The target is Replication protein A 14 kDa subunit A from Arabidopsis thaliana.

Target sequence: MDTSSPSAFVNGALLRRFIGQKVRTVIQVTGSEIGSVVGKSTDDLQIVVRGSSPPSPLTTYLEVIGIAESDNAIRAETWTNFGNTFDTQNYNELCKLANGEFKHLFI

Starting nanobody, numbered sequentially along its chain: QLQLVESGGGLVQAGGSMRLSCAASGTVDLIYMGWHRQAPGKQRELVAKIILGYPLYDDSVKGRFTISRDNTKNTVYLQMNSLKVEDTAVYYCAALYRSSRDVFYWGQGTQVTVSS

In silico complex, binder last:
Amino acid sequence: MDTSSPSAFVNGALLRRFIGQKVRTVIQVTGSEIGSVVGKSTDDLQIVVRGSSPPSPLTTYLEVIGIAESDNAIRAETWTNFGNTFDTQNYNELCKLANGEFKHLFI
Amino acid sequence: QLQLVESGGGLVQAGGSMRLSCAASGTVDLIYMGWHRQAPGKQRELVAKIILGYPLYDDSVKGRFTISRDNTKNTVYLQMNSLKVEDTAVYYCAALYRSSRDVFYWGQGTQVTVSS
């Protein structure tokens, strides 16, 4: 994980606030094709992640760092397998901390 | 009020491993636990932190160090592998309650010395 590069912690609902900016998110993988991975955000919105060389094999949960291209699409720069279990509700709370009064803990 | 007790430091050869522990007194809602280090003549710098169970690492230790938290004990660990002489520093545990906002609590520090 990269704490030295500016990336905003987002879930699906927050993604639209960061279009054109570097974001960090976790998705539950629901499909993959050459050039893209499709999944659900931790708040159950569809996200398409485009880019080369996702991990093979993918785990169910995948962290992506990349550029937000739209309210549901990210161009990946970094992919990280997070395994087959993940506390999605806790991640939604983490996104609230990161974008609210506790944002200084994430810089 | 909140007290943090570090343990596990000492002397280790380069390439070796070491595990640090930090136990927090009390049963409060700690949203942040982390490790920072200070080498002689340098500023204290982040090593790794865990926020609501989510680990974050400084680039200099990524892939070599692992932070973890025991769900039952308010204890954070730092597993340090592939140690380098540059990792030599005093390592400080830090923690923050949700209710204390931006007031960090710090341990007394534990020395880690990596010999070549």
């Amino acid at each position: 994980m990269d704490t030295s590069s500016p990336s905003a912690f987002v879930n699906g609902a927050l993604l639209r606030r960061f279009i054109g900016q570097k974001v960090r998110t976790v998705i539950q993988v629901t499909g993959s094709e050459i050039g893209s991975v499709v999944g659900k955000s931790t708040d159950d919105l569809q996200i398409v992640v485009r880019g080369s060389s996702p991990p093979s094999p993918l785990t169910t949960y995948l962290e992506v760092i990349g550029i937000a291209e739209s309210d549901n699409a990210i161009r990946a720069e970094t992919w990280t397998n997070f395994g087959n279990t993940f506390d999605t509700q806790n991640y939604n709370e983490l996104c609230k901390l990161a974008n609210g009064e506790f944002k200084h803990l994430f810089i | 009020q909140l007290q943090l007790v570090e343990s596990g430091g000492g002397l280790v050869q380069a390439g070796g491993s070491m595990r640090l522990s930090c136990a927090a007194s009390g049963t409060v809602d700690l949203i942040y636990m982390g490790w920072h280090r200070q080498a002689p003549g340098k500023q204290r710098e982040l090593v790794a932190k865990i926020i609501l169970g989510y680990p974050l690492y400084d680039d200099s230790v990524k892939g070599r160090f692992t932070i973890s938290r025991d769900n039952t004990k308010n204890t954070v660990y730092l597993q340090m592998n592939s140690l380098k002489v540059e990792d030599t520093a005093v390592y400080y545990c830090a923690a923050l309650y949700r209710s204390s906002r931006d007031v960090f609590y710090w341990g007394q520090g534990t020395q880690v010395t990596v010999s070549s």

All structures and binding effects here are computed and would need confirming by experiment.

## Design 1: positions 57 and 102

The binder edits Y to K at position 57 and D to H at position 102 are predicted to weaken binding. Neither residue at 57 makes steady contact. In CDR3, H102 hydrogen-bonds to target E93 and rests against L97, but the binder shifts and its K49 loses a hydrogen bond to the target L105 backbone. Such losses may outweigh the gains.

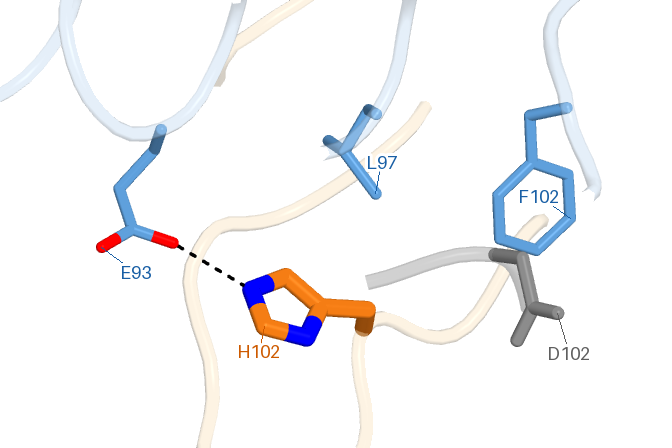
D to H at position 102 near target E93, L97 and F102, with the old binder overlaid on the new pose (old side chain gray, new orange, target blue). Each close-up shows one of several predicted models, with close polar atoms joined by dashes; some don't hold up in repeat predictions, and the text doesn't count them.

## Design 2: positions 54 and 56

With Y to I at position 54 and L to V at position 56, computed binding goes down sharply. In the parent sequence, still the starting nanobody, both CDR2 residues touch target F9, and Y54 also reaches target E63, F82, Y91 and L94. The new design has no reliable placement, perhaps because smaller side chains cannot cover this largely hydrophobic patch.

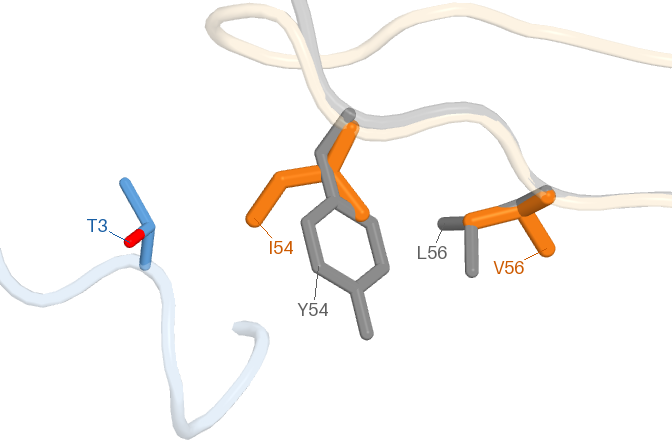
Y to I at position 54 and L to V at position 56 near target T3, with the old binder overlaid on the new pose.

## Design 3: position 101

R to P at position 101 is expected to help slightly. Arginine formed a salt bridge with target E101; proline lies against target E101 and F102, while its backbone hydrogen-bonds to H104. A compact, rigid ring may suit this part of CDR3 better than a flexible charge. This becomes the parent sequence.

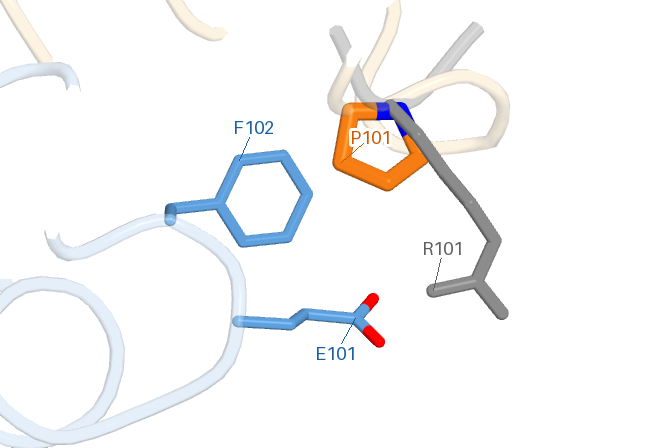
R to P at position 101 beside target E101 and F102.

## Design 4: positions 53 and 54

G to S at position 53 and Y to F at position 54 are predicted to strengthen binding, and both carry forward. S53 only grazes target D87 and N90. Lacking the hydroxyl that bonded to target E63, the ring at 54 leaves target F9 and F82 for F86 and N90, keeping Y91 and L94. It may fit better there, although this pair does not separate the two edits.

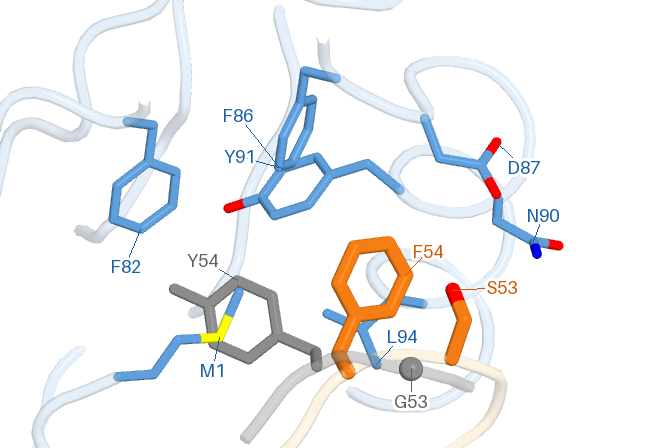
G to S at position 53 and Y to F at position 54 among target F86, D87, N90, Y91 and L94.

## Design 5: positions 31 and 97

I to V at position 31 and Y to P at position 97 leave computed binding about level. In CDR1, valine keeps isoleucine's contacts with target L97 and F102, and either residue at 97 merely brushes F102. The parent sequence stays.

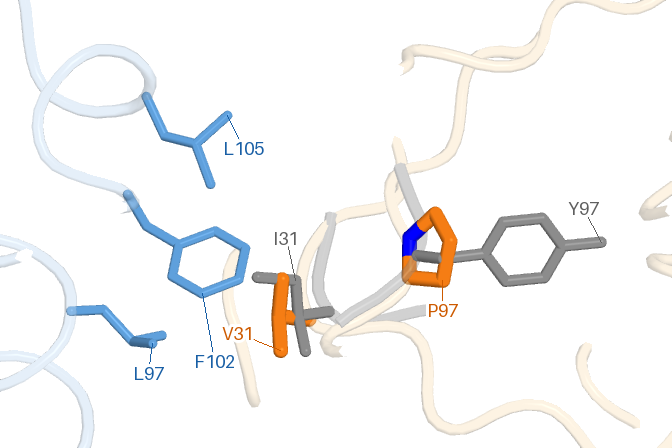
I to V at position 31 and Y to P at position 97 near target L97, F102 and L105.

## Design 6: positions 31 and 96

Pairing I to V at position 31 with L to T at position 96 makes little difference by the score, and neither is kept. V31 loses target L97, and T96 gives up most of leucine's contact with target F102 and L105. New hydrogen bonds, from binder K49 to the target I107 backbone and from binder S53 to target N90, may compensate.

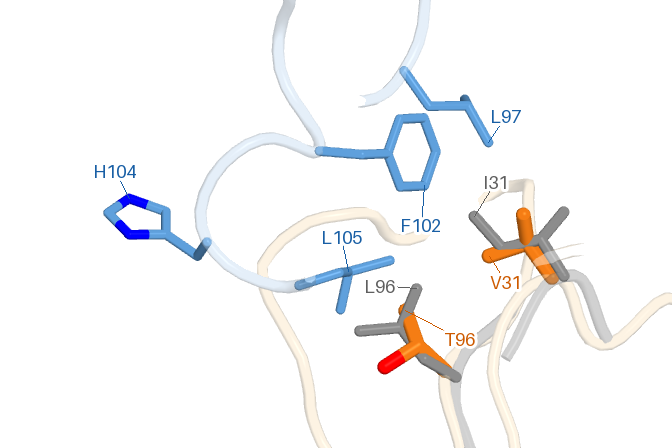
I to V at position 31 and L to T at position 96 near target L97, F102, H104 and L105.

## Design 7: positions 98 and 104

R to V at position 98 and F to K at position 104 are expected to reduce affinity greatly. V98 touches target F102 but cannot replace arginine's salt bridge with E93. Binder F104 lay against target L105, whereas lysine finds no steady partner. Either loss could be responsible.

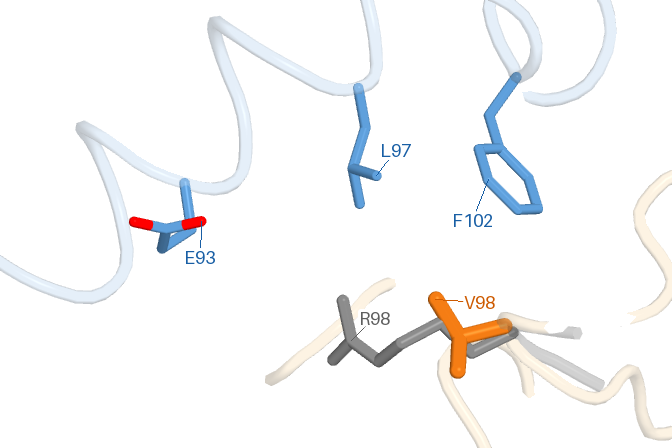
R to V at position 98 near target E93, L97 and F102.

## Design 8: positions 52 and 57

A design with L to M at position 52 and Y to L at position 57 is inferior by the score. M52 adds target N90 to leucine's contacts with E93, L94 and L97, and binder L57 meets target M1. However, binder F54 leaves target F86 and N90, and binder R98 loses its salt bridge. The local gains seem to come at a cost elsewhere.

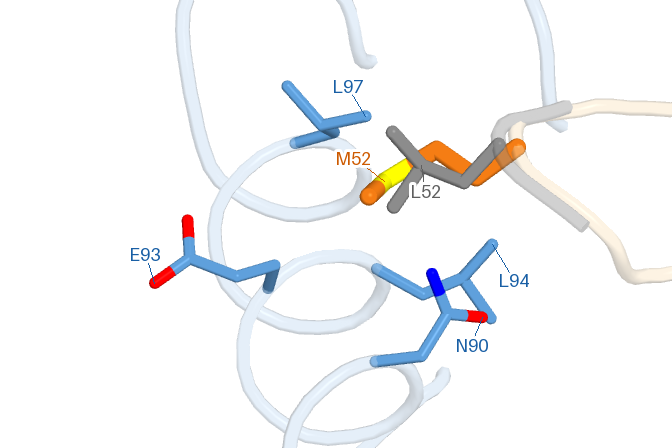
L to M at position 52 against target N90, E93, L94 and L97.

## Design 9: positions 58 and 104

Computed binding hardly moves with D to H at position 58 and F to W at position 104. Position 58 has no steady contact either way, and tryptophan covers target L105 as phenylalanine did, suggesting that either aromatic ring serves. The parent sequence is unchanged.

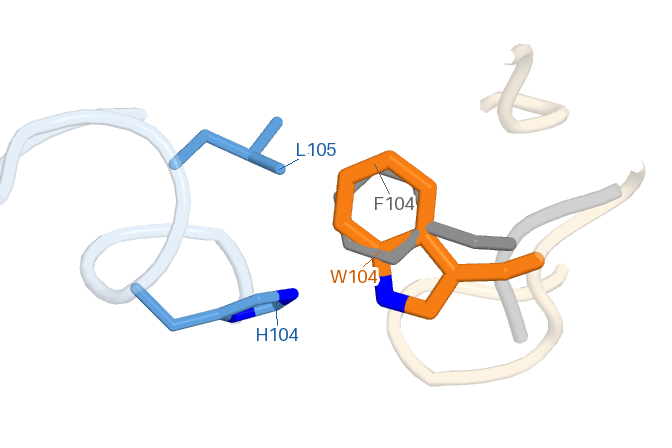
F to W at position 104 beside target H104 and L105.

## Design 10: positions 55 and 96

P to L at position 55 and L to I at position 96 are expected to hurt substantially. I96 keeps target L105 but loses F102, and the binder shifts, separating its Y32 from target L105. Neither residue at 55 makes steady contact, so any effect there is probably indirect, perhaps through the shape of CDR2.

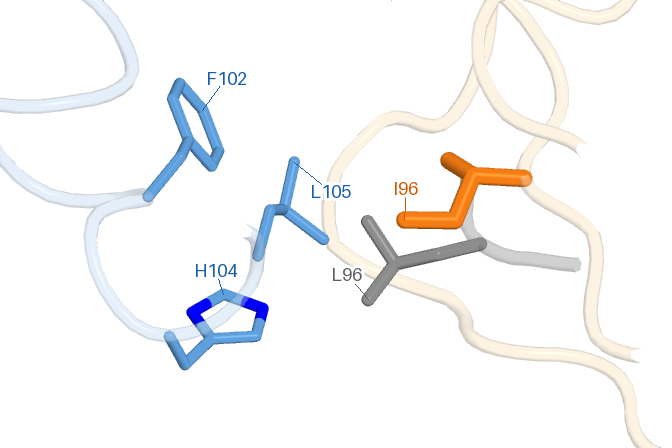
L to I at position 96 near target F102, H104 and L105.

## Design 11: positions 56 and 96

With L to F at position 56 and L to T at position 96, computed binding goes up, giving a new parent sequence. L56 only skimmed target F9 and R24; the larger ring reaches target M1, T3, F9 and L94, and binder P55 gains a backbone hydrogen bond with M1. T96 loosens contact with target F102 and L105. The added packing makes F56 the likelier contributor, though it is not tested alone.

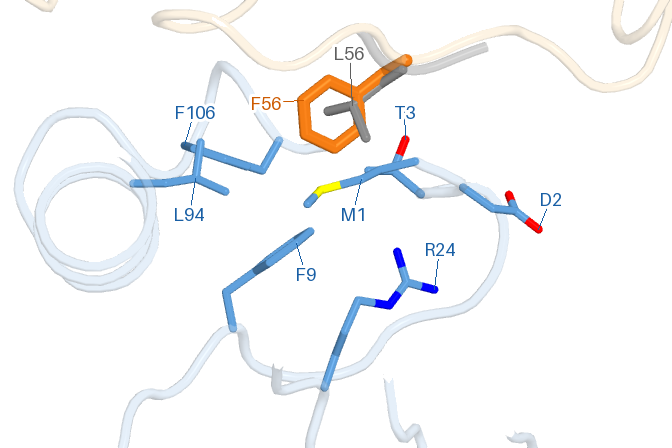
L to F at position 56 among target M1, T3, F9 and L94.

## Design 12: position 49

K to V at position 49 is predicted to weaken binding severely. Lysine's long side chain donates hydrogen bonds to the backbone of target L105 and I107, at the C-terminus. Valine's side chain is short and has no donor, and it makes no steady contact. Binder I31, I51 and L52 also lose contacts, suggesting that K49 anchors the surrounding interface.

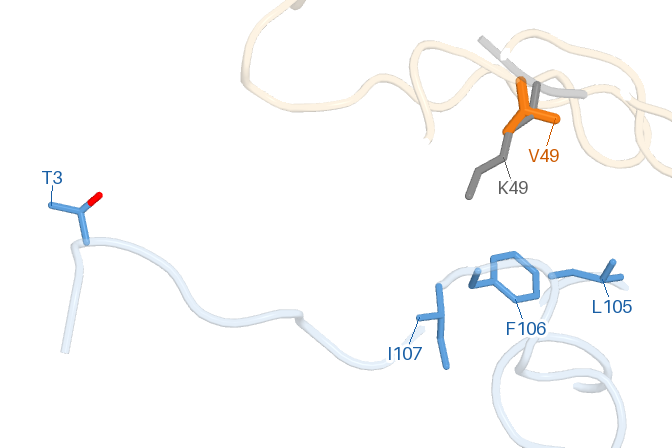
K to V at position 49 near target L105, F106 and I107.

## Design 13: position 54

F to Y at position 54 is expected to reduce affinity. The restored hydroxyl bonds to target E63, but the ring trades target M1, F86, D87, N90 and Y91 for F9, keeping only L94. Binder S53 and P55 lose hydrogen bonds too. This single edit isolates a preference for phenylalanine, probably because the hydroxyl draws the ring from a better seat.

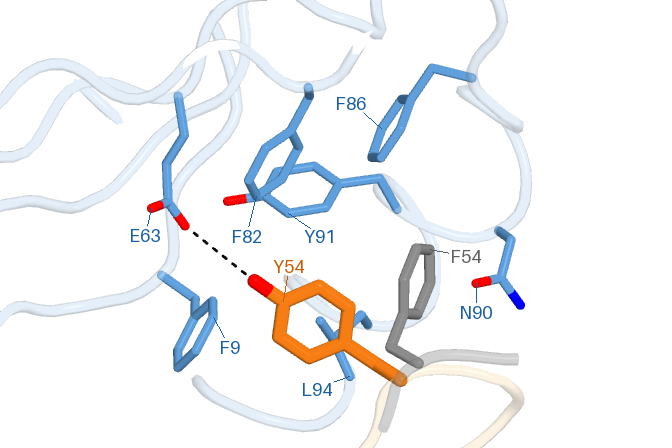
F to Y at position 54 among target F9, E63, F86, N90, Y91 and L94.

## Design 14: position 96

After T to A at position 96, computed binding goes down steeply. Threonine touches target F102 and L105 only lightly, so losing those contacts hardly explains the drop. Binder I31, Y32 and F54 also lose contacts, suggesting that position 96 needs more bulk than alanine's to support the binding surface.

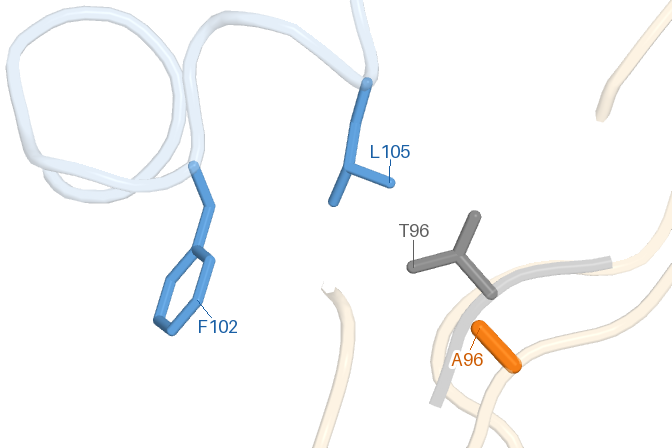
T to A at position 96 near target F102 and L105.

## Design 15: positions 55, 56 and 98

Combining P to Y at position 55, F to Q at position 56 and R to L at position 98 is far inferior by the score. The old residues supplied a backbone bond to target M1, packing around target F9 and a salt bridge with target E93. No trustworthy pose emerges, and the damage cannot be assigned to one edit.

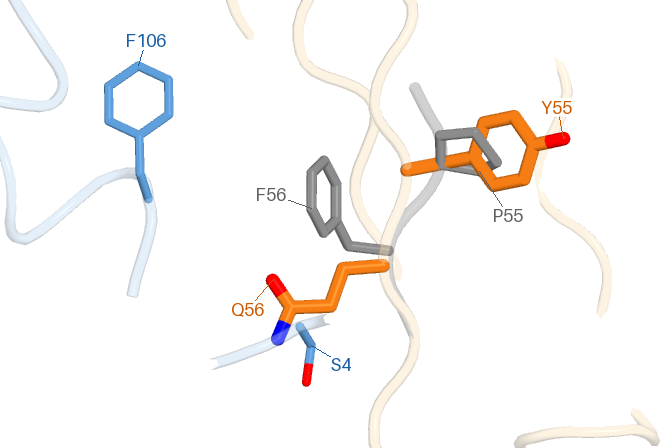
P to Y at position 55 and F to Q at position 56 near target S4 and F106, with the old binder overlaid on the new pose.

## Design 16: positions 31, 97 and 103

I to V at position 31, Y to P at position 97 and V to T at position 103 are expected to enhance affinity, and all enter the parent sequence. V31 keeps target F102 but loses L105, position 97 still grazes F102, and position 103 still has no steady partner. These contacts do not explain the gain. The first two edits were neutral in design 5, but on a different parent sequence, so T103 cannot take sole credit.

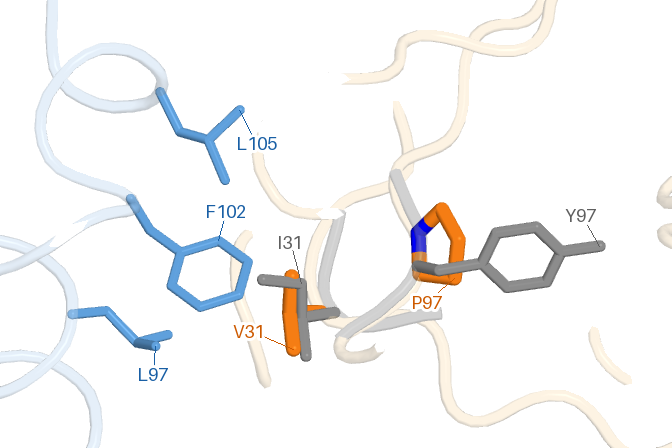
I to V at position 31 and Y to P at position 97 near target L97, F102 and L105.

## Design 17: positions 32 and 101

Y to K at position 32 and P to Q at position 101 are predicted to weaken binding greatly. K32 still touches target L105 and adds a bond to its backbone, while Q101 keeps target F102 and H104 but loses E101. Binder V31 and F104 lose their contacts with target F102 and L105, respectively. Extra hydrogen bonds apparently cannot replace that hydrophobic packing.

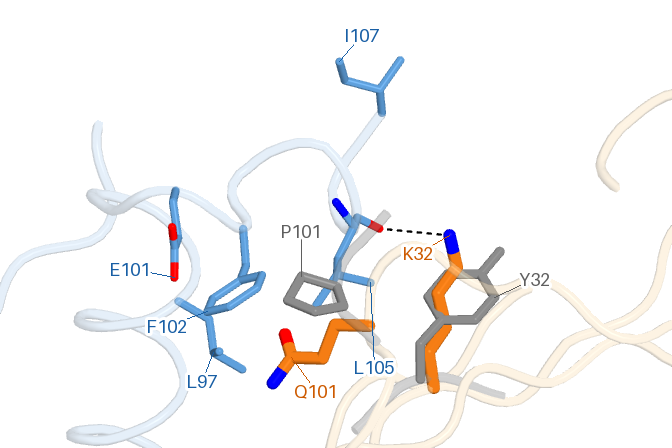
Y to K at position 32 and P to Q at position 101 near target E101, F102, L105 and I107.

## What the predictions favor

Design 16 is the best overall, far superior to the start by the score, with a confidently predicted interface.

Final sequence: QLQLVESGGGLVQAGGSMRLSCAASGTVDLVYMGWHRQAPGKQRELVAKIILSFPFYDDSVKGRFTISRDNTKNTVYLQMNSLKVEDTAVYYCAATPRSSPDTFYWGQGTQVTVSS

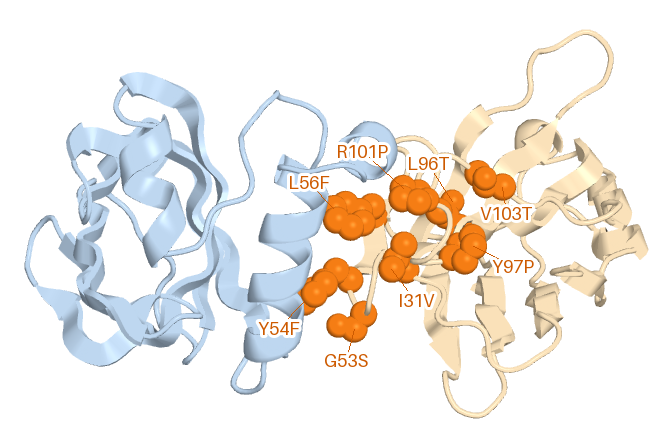
The final complex, with the target pale blue, the binder pale orange and side chains that differ from the start as orange spheres.

The predictions favor a largely hydrophobic CDR2. Binder I51, L52 and F54 cover the target helix around L94, while binder P55 and F56 engage the target's N-terminus. Position 54 does best with phenylalanine, and an aromatic ring appears to suit 56. Polar anchors accompany this packing: above all binder K49 on the target's C-terminal backbone, with binder S53 and K62 also meeting target D87 and D2.

Around target F102 and L105, the favored binder has an aliphatic residue at 31, aromatic rings at 32 and 104, proline at 101, and threonine or leucine at 96.

The predictions argue against valine at 49, tyrosine at 54 and alanine at 96. Less directly, from combined edits, they disfavor replacing P55 or R98 and exchanging interface rings for lysine. A new hydrogen bond seems a poor bargain here when it displaces established packing.